Engineer: A phenylalanine in a loop is the only aromatic residue at our site on the mini-circle protein from Actinomycetes.

The target sequence is: MPDNQIRNGTERLIIENLLDHNREALIETVRGLTEAQARRRLVASLTTPISLIKHAAGAERIWFQRFWAGLEESECDGYSRRDEGTFTVTDDESLADVIAEFQRASQKSREIAAGFDLDDTKDNPREGTVSMRWTLLAMIQEFARHAGHGDILREQIDRPTPRNPHAEMEAPGPAT

The starting nanobody is: EVQLVESGGGLVQAGGSLRLSCVASGIISSKDSLAWYRQPPGNERDWVATIINTFTVYADSVKGRFTVSRDNAKNTLYLQMNSLEPEDTATYYCWDRQNNIWGQGTLVTVSS

Folding the sequences together gives this model.
Amino acid sequence: MPDNQIRNGTERLIIENLLDHNREALIETVRGLTEAQARRRLVASLTTPISLIKHAAGAERIWFQRFWAGLEESECDGYSRRDEGTFTVTDDESLADVIAEFQRASQKSREIAAGFDLDDTKDNPREGTVSMRWTLLAMIQEFARHAGHGDILREQIDRPTPRNPHAEMEAPGPAT
Amino acid sequence: EVQLVESGGGLVQAGGSLRLSCVASGIISSKDSLAWYRQPPGNERDWVATIINTFTVYADSVKGRFTVSRDNAKNTLYLQMNSLEPEDTATYYCWDRQNNIWGQGTLVTVSS
């Protein structure tokens, strides 16, 4: 994606632009992967390239649809529970589908957020009183962190490294 | 404190259209999450649509047929209902989710 970062402007313009930059950074970690690559288990946790994108869609829905818009779970346009299920990707969900769902959730978040001023507040049972400003910044923080996780996973996919150097050295002599 | 009054219900043949209105007695903000619900005879209230600012979302059963909108200058929420089916027969309520205020309802009957 082009570097369209806005580094000078109103606070809201800069925050929203940086959030969009990180939404795209997440998507870039999986762009061009096959279905098998996107699902590779490269770490001990259940984290995979595709699960990070699905989790990001869930975070969008939890904060903007469930919390700021006040929707019930059944009223949201996709998965919106705060649990480990945000990392669960079924065989029926393609990488393209998960990306499209994240982009759709992001667009709905923009529409909801546009109805609030940065200093508007709501009470959250886990975080206490939070503002729209804090919510946007918290989303930047979360997405940047997960894009970093995705970058490391992507590096392992693109440039695989032997898992155990001793196993390689203990194999039969150099293959011809 | 806001009171909500629905109107525009009535009898319509299948395939027809109706436009429901919900007029608030006070100022409604773009930050208010406003919704339409409906209660079919003998059943629970079902969610139909929600609007907050420009964000809209619809129940699957009405997508493509119903459109929610608002006119903040008139303190009014609208529901445009097209391609009505007998299954759309219900009392329709508007709801201000933020203040937990319901209207009294307007009956829509869709005949075959």
């Amino acid at each position: 994606m082009p570097d369209n970062q806005i580094r000078n402007g109103t606070e809201r313009l800069i925050i929203e632009n940086l959030l969009d930059h990180n939404r795209e950074a997440l998507i870039e970690t999986v762009r061009g992967l096959t279905e098998a690559q996107a699902r590779r288990r490269l770490v001990a946790s259940l984290t995979t390239p595709i699960s990070l994108i699905k989790h990001a869609a869930g975070a969008e829905r939890i904060w903007f649809q469930r919390f700021w818009a006040g929707l019930e779970e059944s009223e949201c346009d996709g998965y919106s529970r705060r649990d480990e299920g945000t990392f669960t990707v079924t065989d029926d969900e393609s990488l393209a589908d998960v990306i499209a769902e994240f982009q759709r959730a992001s667009q709905k978040s923009r529409e909801i957020a546009a109805g609030f001023d940065l200093d508007d507040t709501k009470d959250n049972p886990r975080e206490g009183t939070v503002s729209m400003r804090w919510t946007l910044l918290a989303m930047i923080q979360e997405f940047a962190r997960h894009a970093g996780h995705g970058d490391i996973l992507r590096e392992q996919i693109d440039r695989p490294t032997p898992r155990n150097p001793h196993a390689e050295m203990e194999a039969p002599g150099p293959a011809t | 404190e806001v009171q909500l009054v629905e109107s525009g219900g009535g009898l319509v043949q299948a395939g027809g259209s109706l436009r429901l209105s919900c007029v608030a007695s006070g100022i409604i903000s773009s930050k208010d999450s406003l919704a339409w619900y409906r209660q079919p005879p003998g059943n629970e209230r079902d969610w139909v649509a929600t609007i907050i600012n420009t964000f809209t979302v619809y129940a699957d059963s009405v997508k493509g047929r119903f459109t929610v909108s608002r006119d903040n200058a008139k303190n009014t929420l609208y529901l445009q209902m097209n391609s009505l089916e007998p299954e759309d027969t219900a009392t329709y309520y508007c709801w201000d989710r933020q203040n937990n205020i319901w209207g009294q309802g307007t009956l829509v009957t869709v005949s075959s």

How should I read the comparisons?

Analyst: Every structure and outcome is a computed prediction, with no experiment to confirm it. Each variant is compared with the baseline, the best design so far. Mutations are always in the nanobody, numbered sequentially rather than by an antibody scheme.

Engineer: What does Phe55 to Leu do, in the CDR2 loop?

Analyst: It ranks worse, so the starting design stays. Neither version has a reliable placement on the target, so contacts cannot explain the difference.

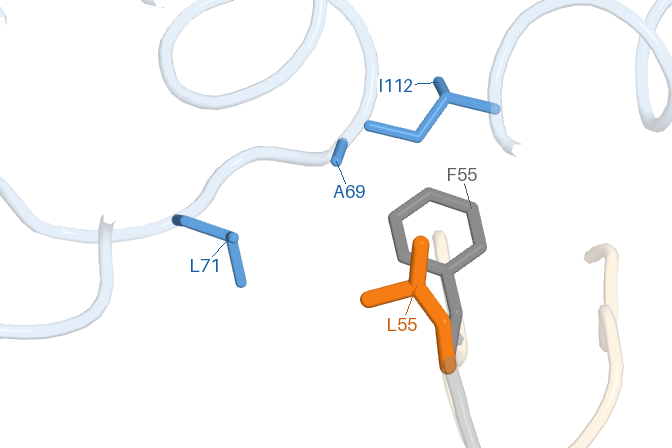
Phe55 to Leu, with the old binder overlaid on the new pose, showing the old side chain in gray, the new in orange, and target Ala69, Leu71 and Ile112 in blue. Here and below, any dashes link polar atoms that lie close in one sampled model; the text follows the consensus of the predictions, so the two can differ.

Engineer: And Asn53 to Val, also in CDR2?

Analyst: That is predicted to stabilize the complex and becomes the baseline. The nanobody now takes a defined position, with Val53 against target Gly115. Glycine leaves its backbone exposed, and a compact nonpolar side chain may cover it better than a polar amide does.

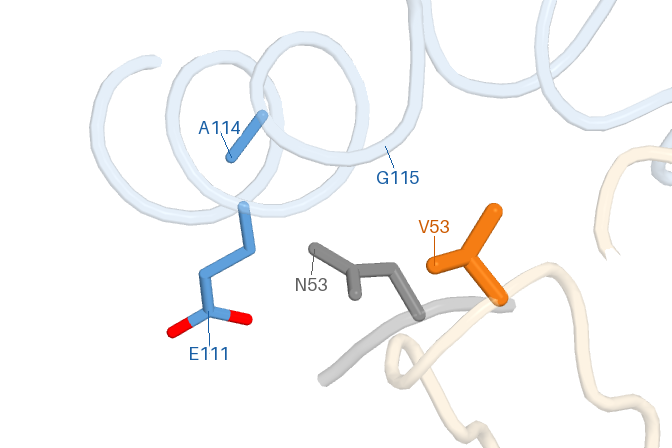
Asn53 to Val, with target Glu111, Ala114 and Gly115.

Engineer: What about Lys31 to Met in CDR1, Phe55 to Thr, and Arg97 to Ala in CDR3?

Analyst: The variant ranks far worse and loses its defined position. In the baseline, Lys31 lies against target Phe116 and forms salt bridges with Asp117 and Asp120. Phe55 rests on target Lys108 and Ile112, while Arg97 pairs with target Glu75 and hydrogen-bonds to the Gly70 backbone. Lost charge pairing and reduced packing could both matter.

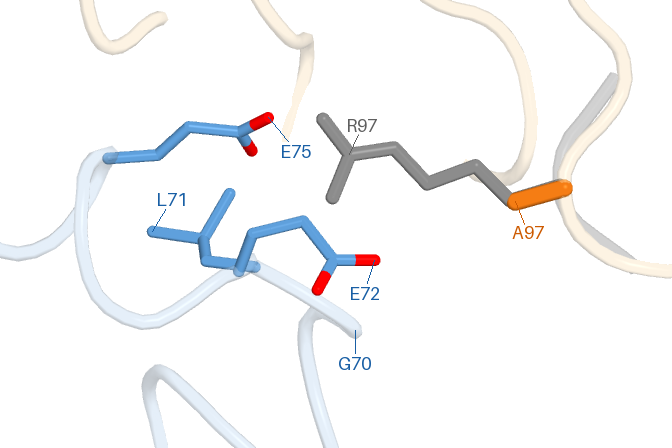
Arg97 to Ala, overlaid on the earlier pose, with target Gly70, Glu72 and Glu75.

Engineer: Suppose we combine Ser33 to Asn in CDR1 with Thr54 to Ser and Phe55 to Leu.

Analyst: Together they rank better, and all three carry forward. Ser33 hydrogen-bonds to the backbone of target Ala69, and the longer Asn33 reaches Gly70 too. Ser54 grazes target Glu111, where threonine has no lasting contact, and Leu55 keeps the packing on target Lys108 and Ile112.

Elsewhere, binder Val53 gains target Ile112 and Phe116, while binder Ile52 loses Phe116 and binder Tyr37 loses its hydrogen bond to target Glu75. No mutation can take the credit alone, particularly as Leu55 ranks worse in the starting background.

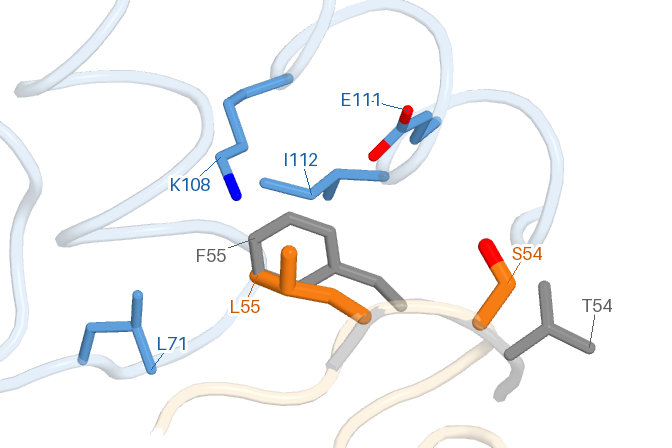
Phe55 to Leu and Thr54 to Ser, with target Lys108, Glu111 and Ile112.

Engineer: How do Thr50 to Leu and Ile52 to Tyr, both in CDR2, fare with Arg97 to Gln?

Analyst: They are predicted to destabilize the complex greatly and are dropped. Baseline Thr50 sits against target Leu71 and Ile52 against target Ala69, but the variant has no dependable placement. Larger side chains may crowd that loop, and neutral glutamine cannot replace the salt bridge to target Glu75.

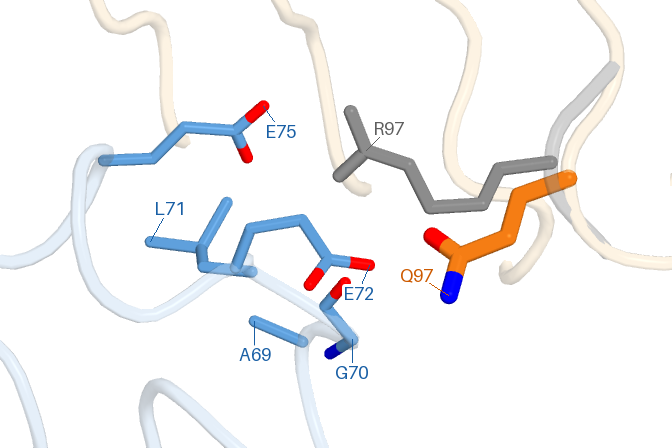
Arg97 to Gln, overlaid on the earlier pose, with target Gly70, Glu72 and Glu75.

Engineer: What happens with Gln98 to Ser, in CDR3?

Analyst: The ranking is essentially unchanged, so Gln98 stays. Neither side chain touches the target consistently, which fits that result.

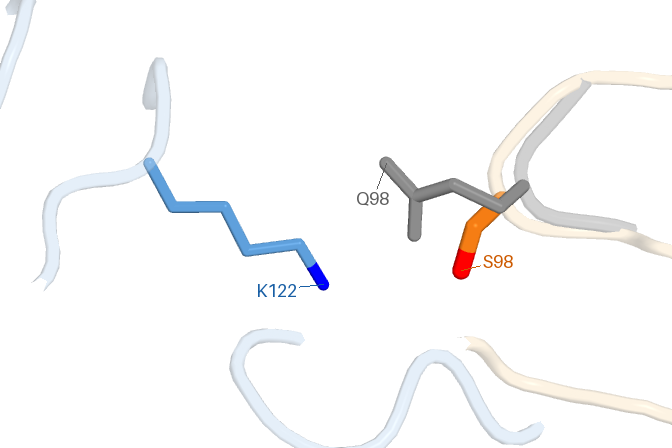
Gln98 to Ser, with target Lys122.

Engineer: And Thr50 to Asp?

Analyst: It ranks far worse, and we keep threonine. The contact with target Leu71 gives way to an uncertain placement. Aspartate would put a negative charge beside that nonpolar side chain and near target Glu75, probably a poor match for both.

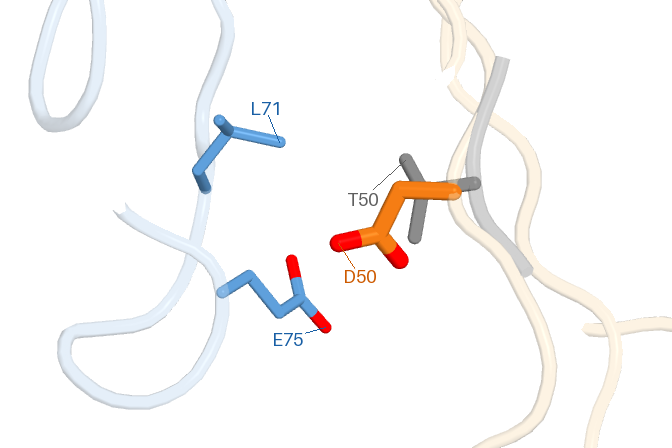
Thr50 to Asp, overlaid on the earlier pose, with target Leu71 and Glu75.

Engineer: Consider Asn33 to Met, Val53 to Leu and Arg97 to Tyr.

Analyst: A large destabilization is predicted, leaving the baseline as it is. No clear binding arrangement emerges. Methionine cannot donate Asn33's hydrogen bonds to the target backbone, and tyrosine lacks the charge to pair with target Glu75. Leucine might also fit less well than valine against target Ile112, Gly115 and Phe116, but these effects cannot be separated.

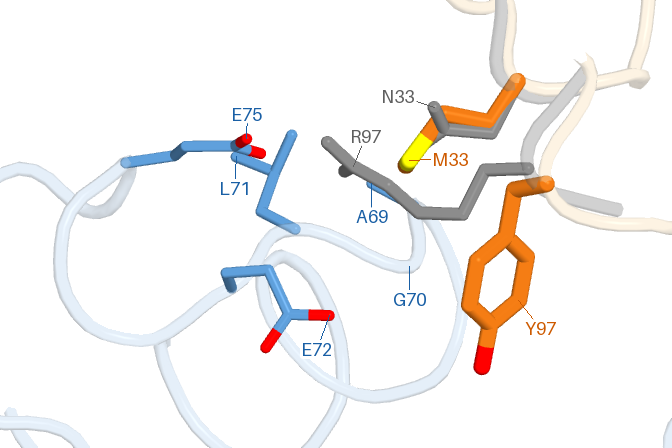
Arg97 to Tyr and Asn33 to Met, overlaid on the earlier pose, with target Ala69, Gly70 and Glu75.

Engineer: What if Asn33 to Glu accompanies Thr50 to Asp?

Analyst: The pair ranks far worse and is set aside. The baseline's contacts with target Ala69, Gly70 and Leu71 have no reliable counterpart in the variant. Glutamate probably suits this acidic neighborhood poorly, but Asp50 causes a large drop alone, so we cannot judge Glu33.

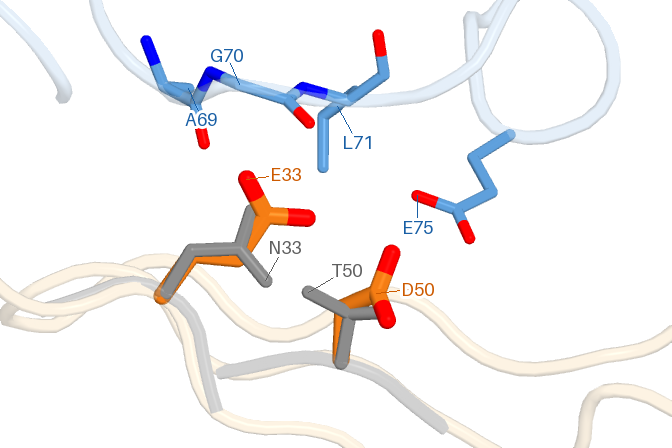
Asn33 to Glu and Thr50 to Asp, overlaid on the earlier pose, with target Ala69, Gly70, Leu71 and Glu75.

Engineer: How about Asn99 to Arg, in CDR3?

Analyst: This one ranks better and joins the baseline. Neither residue makes a persistent target contact, so the contacts do not explain it. Longer-range attraction to the acidic site is only a possibility.

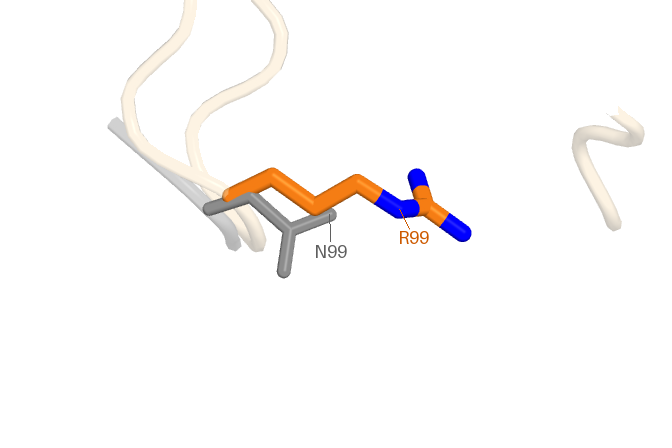
Asn99 to Arg, with no target residue close enough to draw.

Engineer: Take Lys31 to Arg, Ile52 to Val and Val53 to Ile together.

Analyst: They are predicted to destabilize the complex and are not kept. Arg31 retains target Phe116 and Asp120 and adds a hydrogen bond to the Gly115 backbone, but loses the Asp117 salt bridge. Binder positions 52 and 53 keep their partners. The nanobody's framework Trp47 gains a hydrogen bond to target Glu75, while its Thr50 leaves target Leu71. The losses may outweigh the gains.

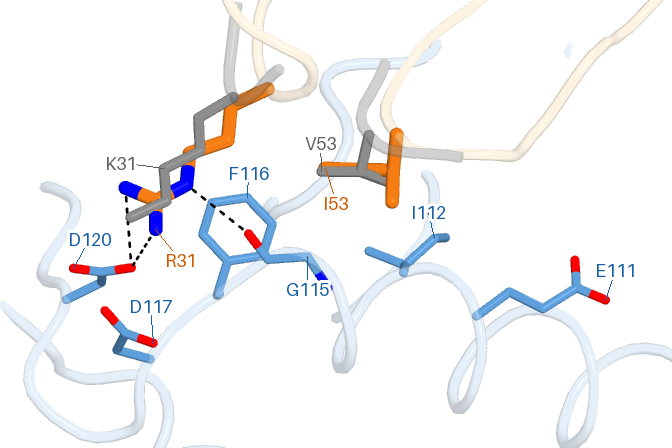
Lys31 to Arg and Val53 to Ile, with target Gly115, Phe116, Asp117 and Asp120.

Engineer: And Ile52 to Val with Leu55 to Ile?

Analyst: That pair is predicted to stabilize the complex, and both carry forward. Val52 keeps the contact with target Ala69. Ile55 adds target Glu111 to leucine's partners, Lys108 and Ile112. Branching nearer the backbone may suit that helix surface, though neither mutation is tested alone.

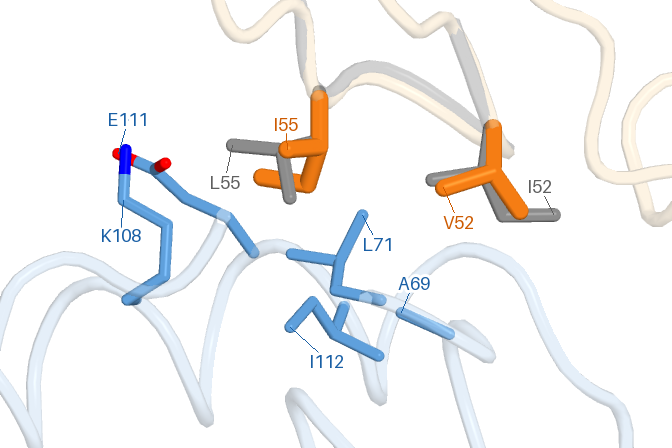
Leu55 to Ile and Ile52 to Val, with target Ala69, Lys108, Glu111 and Ile112.

Engineer: What comes of Ser54 to Gly plus Ile55 to Glu?

Analyst: The variant ranks far worse, with no settled position, so the baseline holds. Ser54 by now hydrogen-bonds to the backbone of target Glu111, and glycine removes its hydroxyl and may loosen the loop. Glu55 would bring charge against target Ile112 and could repel Glu111.

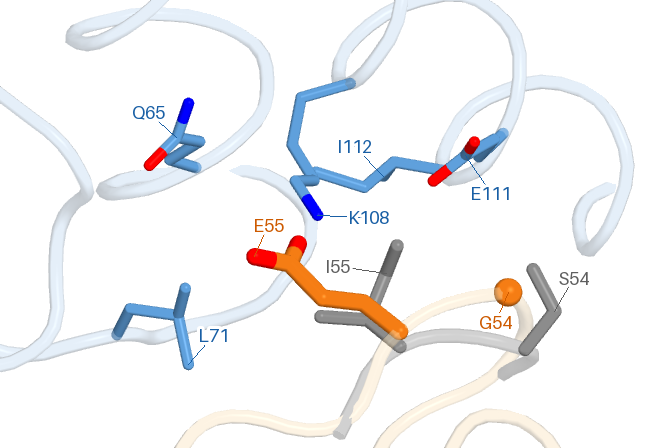
Ile55 to Glu and Ser54 to Gly, overlaid on the earlier pose, with target Lys108, Glu111 and Ile112.

Engineer: How does Lys31 to Leu with Arg97 to Lys compare?

Analyst: It is predicted to destabilize the complex severely and is discarded. Its placement is uncertain. Leucine cannot form salt bridges with target Asp117 and Asp120. Baseline Arg97 now pairs with target Glu72 as well as Glu75 while bonding to the Gly70 backbone, a network that lysine's smaller charged tip may not span. Either mutation could be responsible.

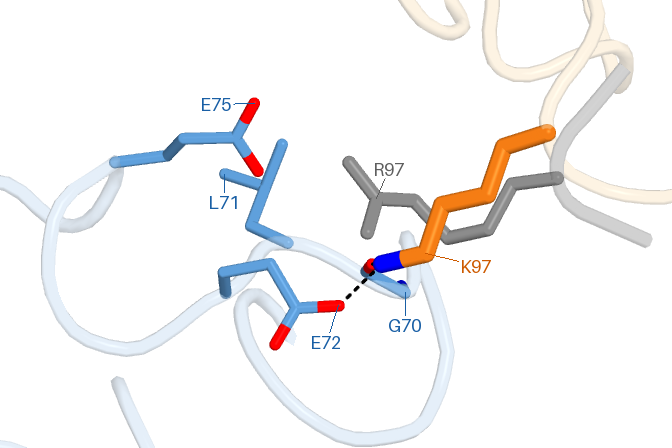
Arg97 to Lys, with target Gly70, Glu72 and Glu75.

Engineer: What about Ile55 to Lys alone?

Analyst: Lysine ranks far worse, so Ile55 stays. Packing on target Lys108, Glu111 and Ile112 gives way to no trustworthy arrangement. Despite its charged residues, this patch probably presents mostly hydrocarbon, from the isoleucine and the stems of its neighbors.

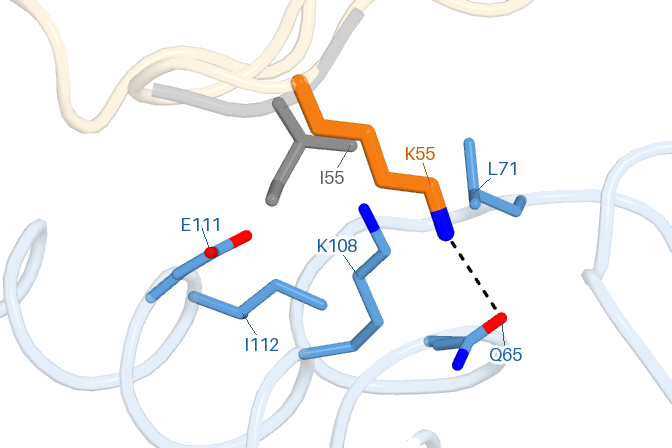
Ile55 to Lys, with target Lys108, Glu111 and Ile112.

Engineer: And Lys31 to Tyr, Asn33 to Thr and Ile55 to Trp?

Analyst: Those rank far worse too and are not adopted. The variant cannot be placed reliably. Tyrosine gives up the salt bridges to the target aspartates, threonine may not reach the backbone of both target Ala69 and Gly70, and tryptophan may be too bulky against the helix.

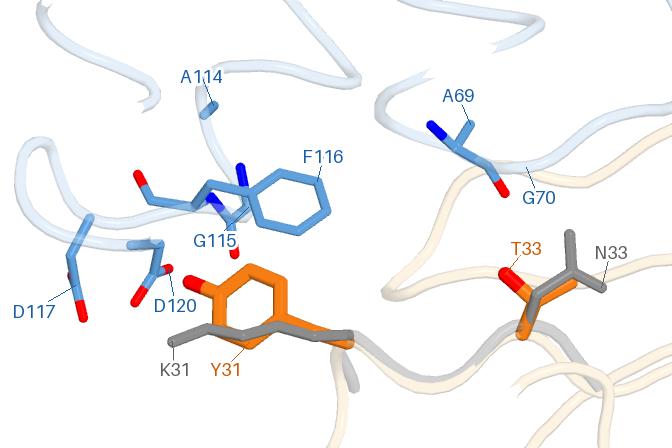
Lys31 to Tyr and Asn33 to Thr, overlaid on the earlier pose, with target Ala69, Gly70, Asp117 and Asp120.

Engineer: Which design is best overall?

Analyst: The one carrying Ser33 to Asn, Ile52 to Val, Asn53 to Val, Thr54 to Ser, Phe55 to Ile and Asn99 to Arg. It ranks far better than the start, and its interface is predicted with confidence.

Its sequence is: EVQLVESGGGLVQAGGSLRLSCVASGIISSKDNLAWYRQPPGNERDWVATIVVSITVYADSVKGRFTVSRDNAKNTLYLQMNSLEPEDTATYYCWDRQRNIWGQGTLVTVSS

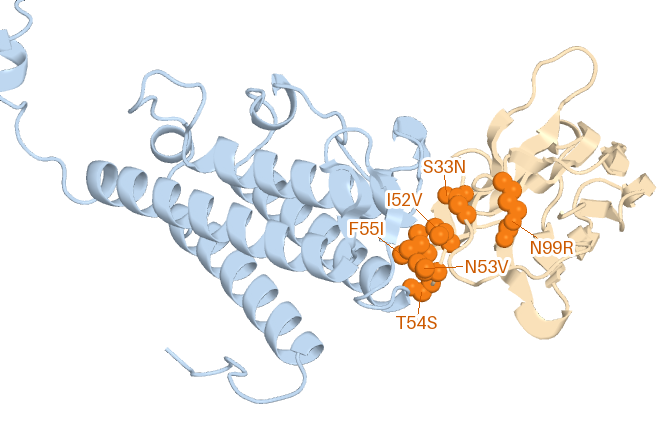
The whole final complex, with the target in pale blue, the binder in pale orange, and side chains that differ from the start as orange spheres.

Engineer: So what does this target want from a binder?

Analyst: The predictions favor positive side chains facing its acidic patches: Lys31 at target Asp117 and Asp120, and Arg97 at target Glu72 and Glu75. They also favor compact nonpolar CDR2 residues, with Val52 on target Ala69, Val53 on target Ile112, Gly115 and Phe116, and Ile55 on the helix around Ile112.

Small polar residues supply the modelled hydrogen bonds: Asn33 and Ser54 to the target backbone, and Thr50 to target Glu75. Binder Trp47 and Val57 add packing near that glutamate, and Arg99 is favored without a steady contact.

The predictions argue most directly against aspartate at binder position 50 and lysine at 55. Glutamate at 55, bulkier CDR2 residues and replacements for Lys31 or Arg97 also look best avoided, although that evidence comes only from combined mutations.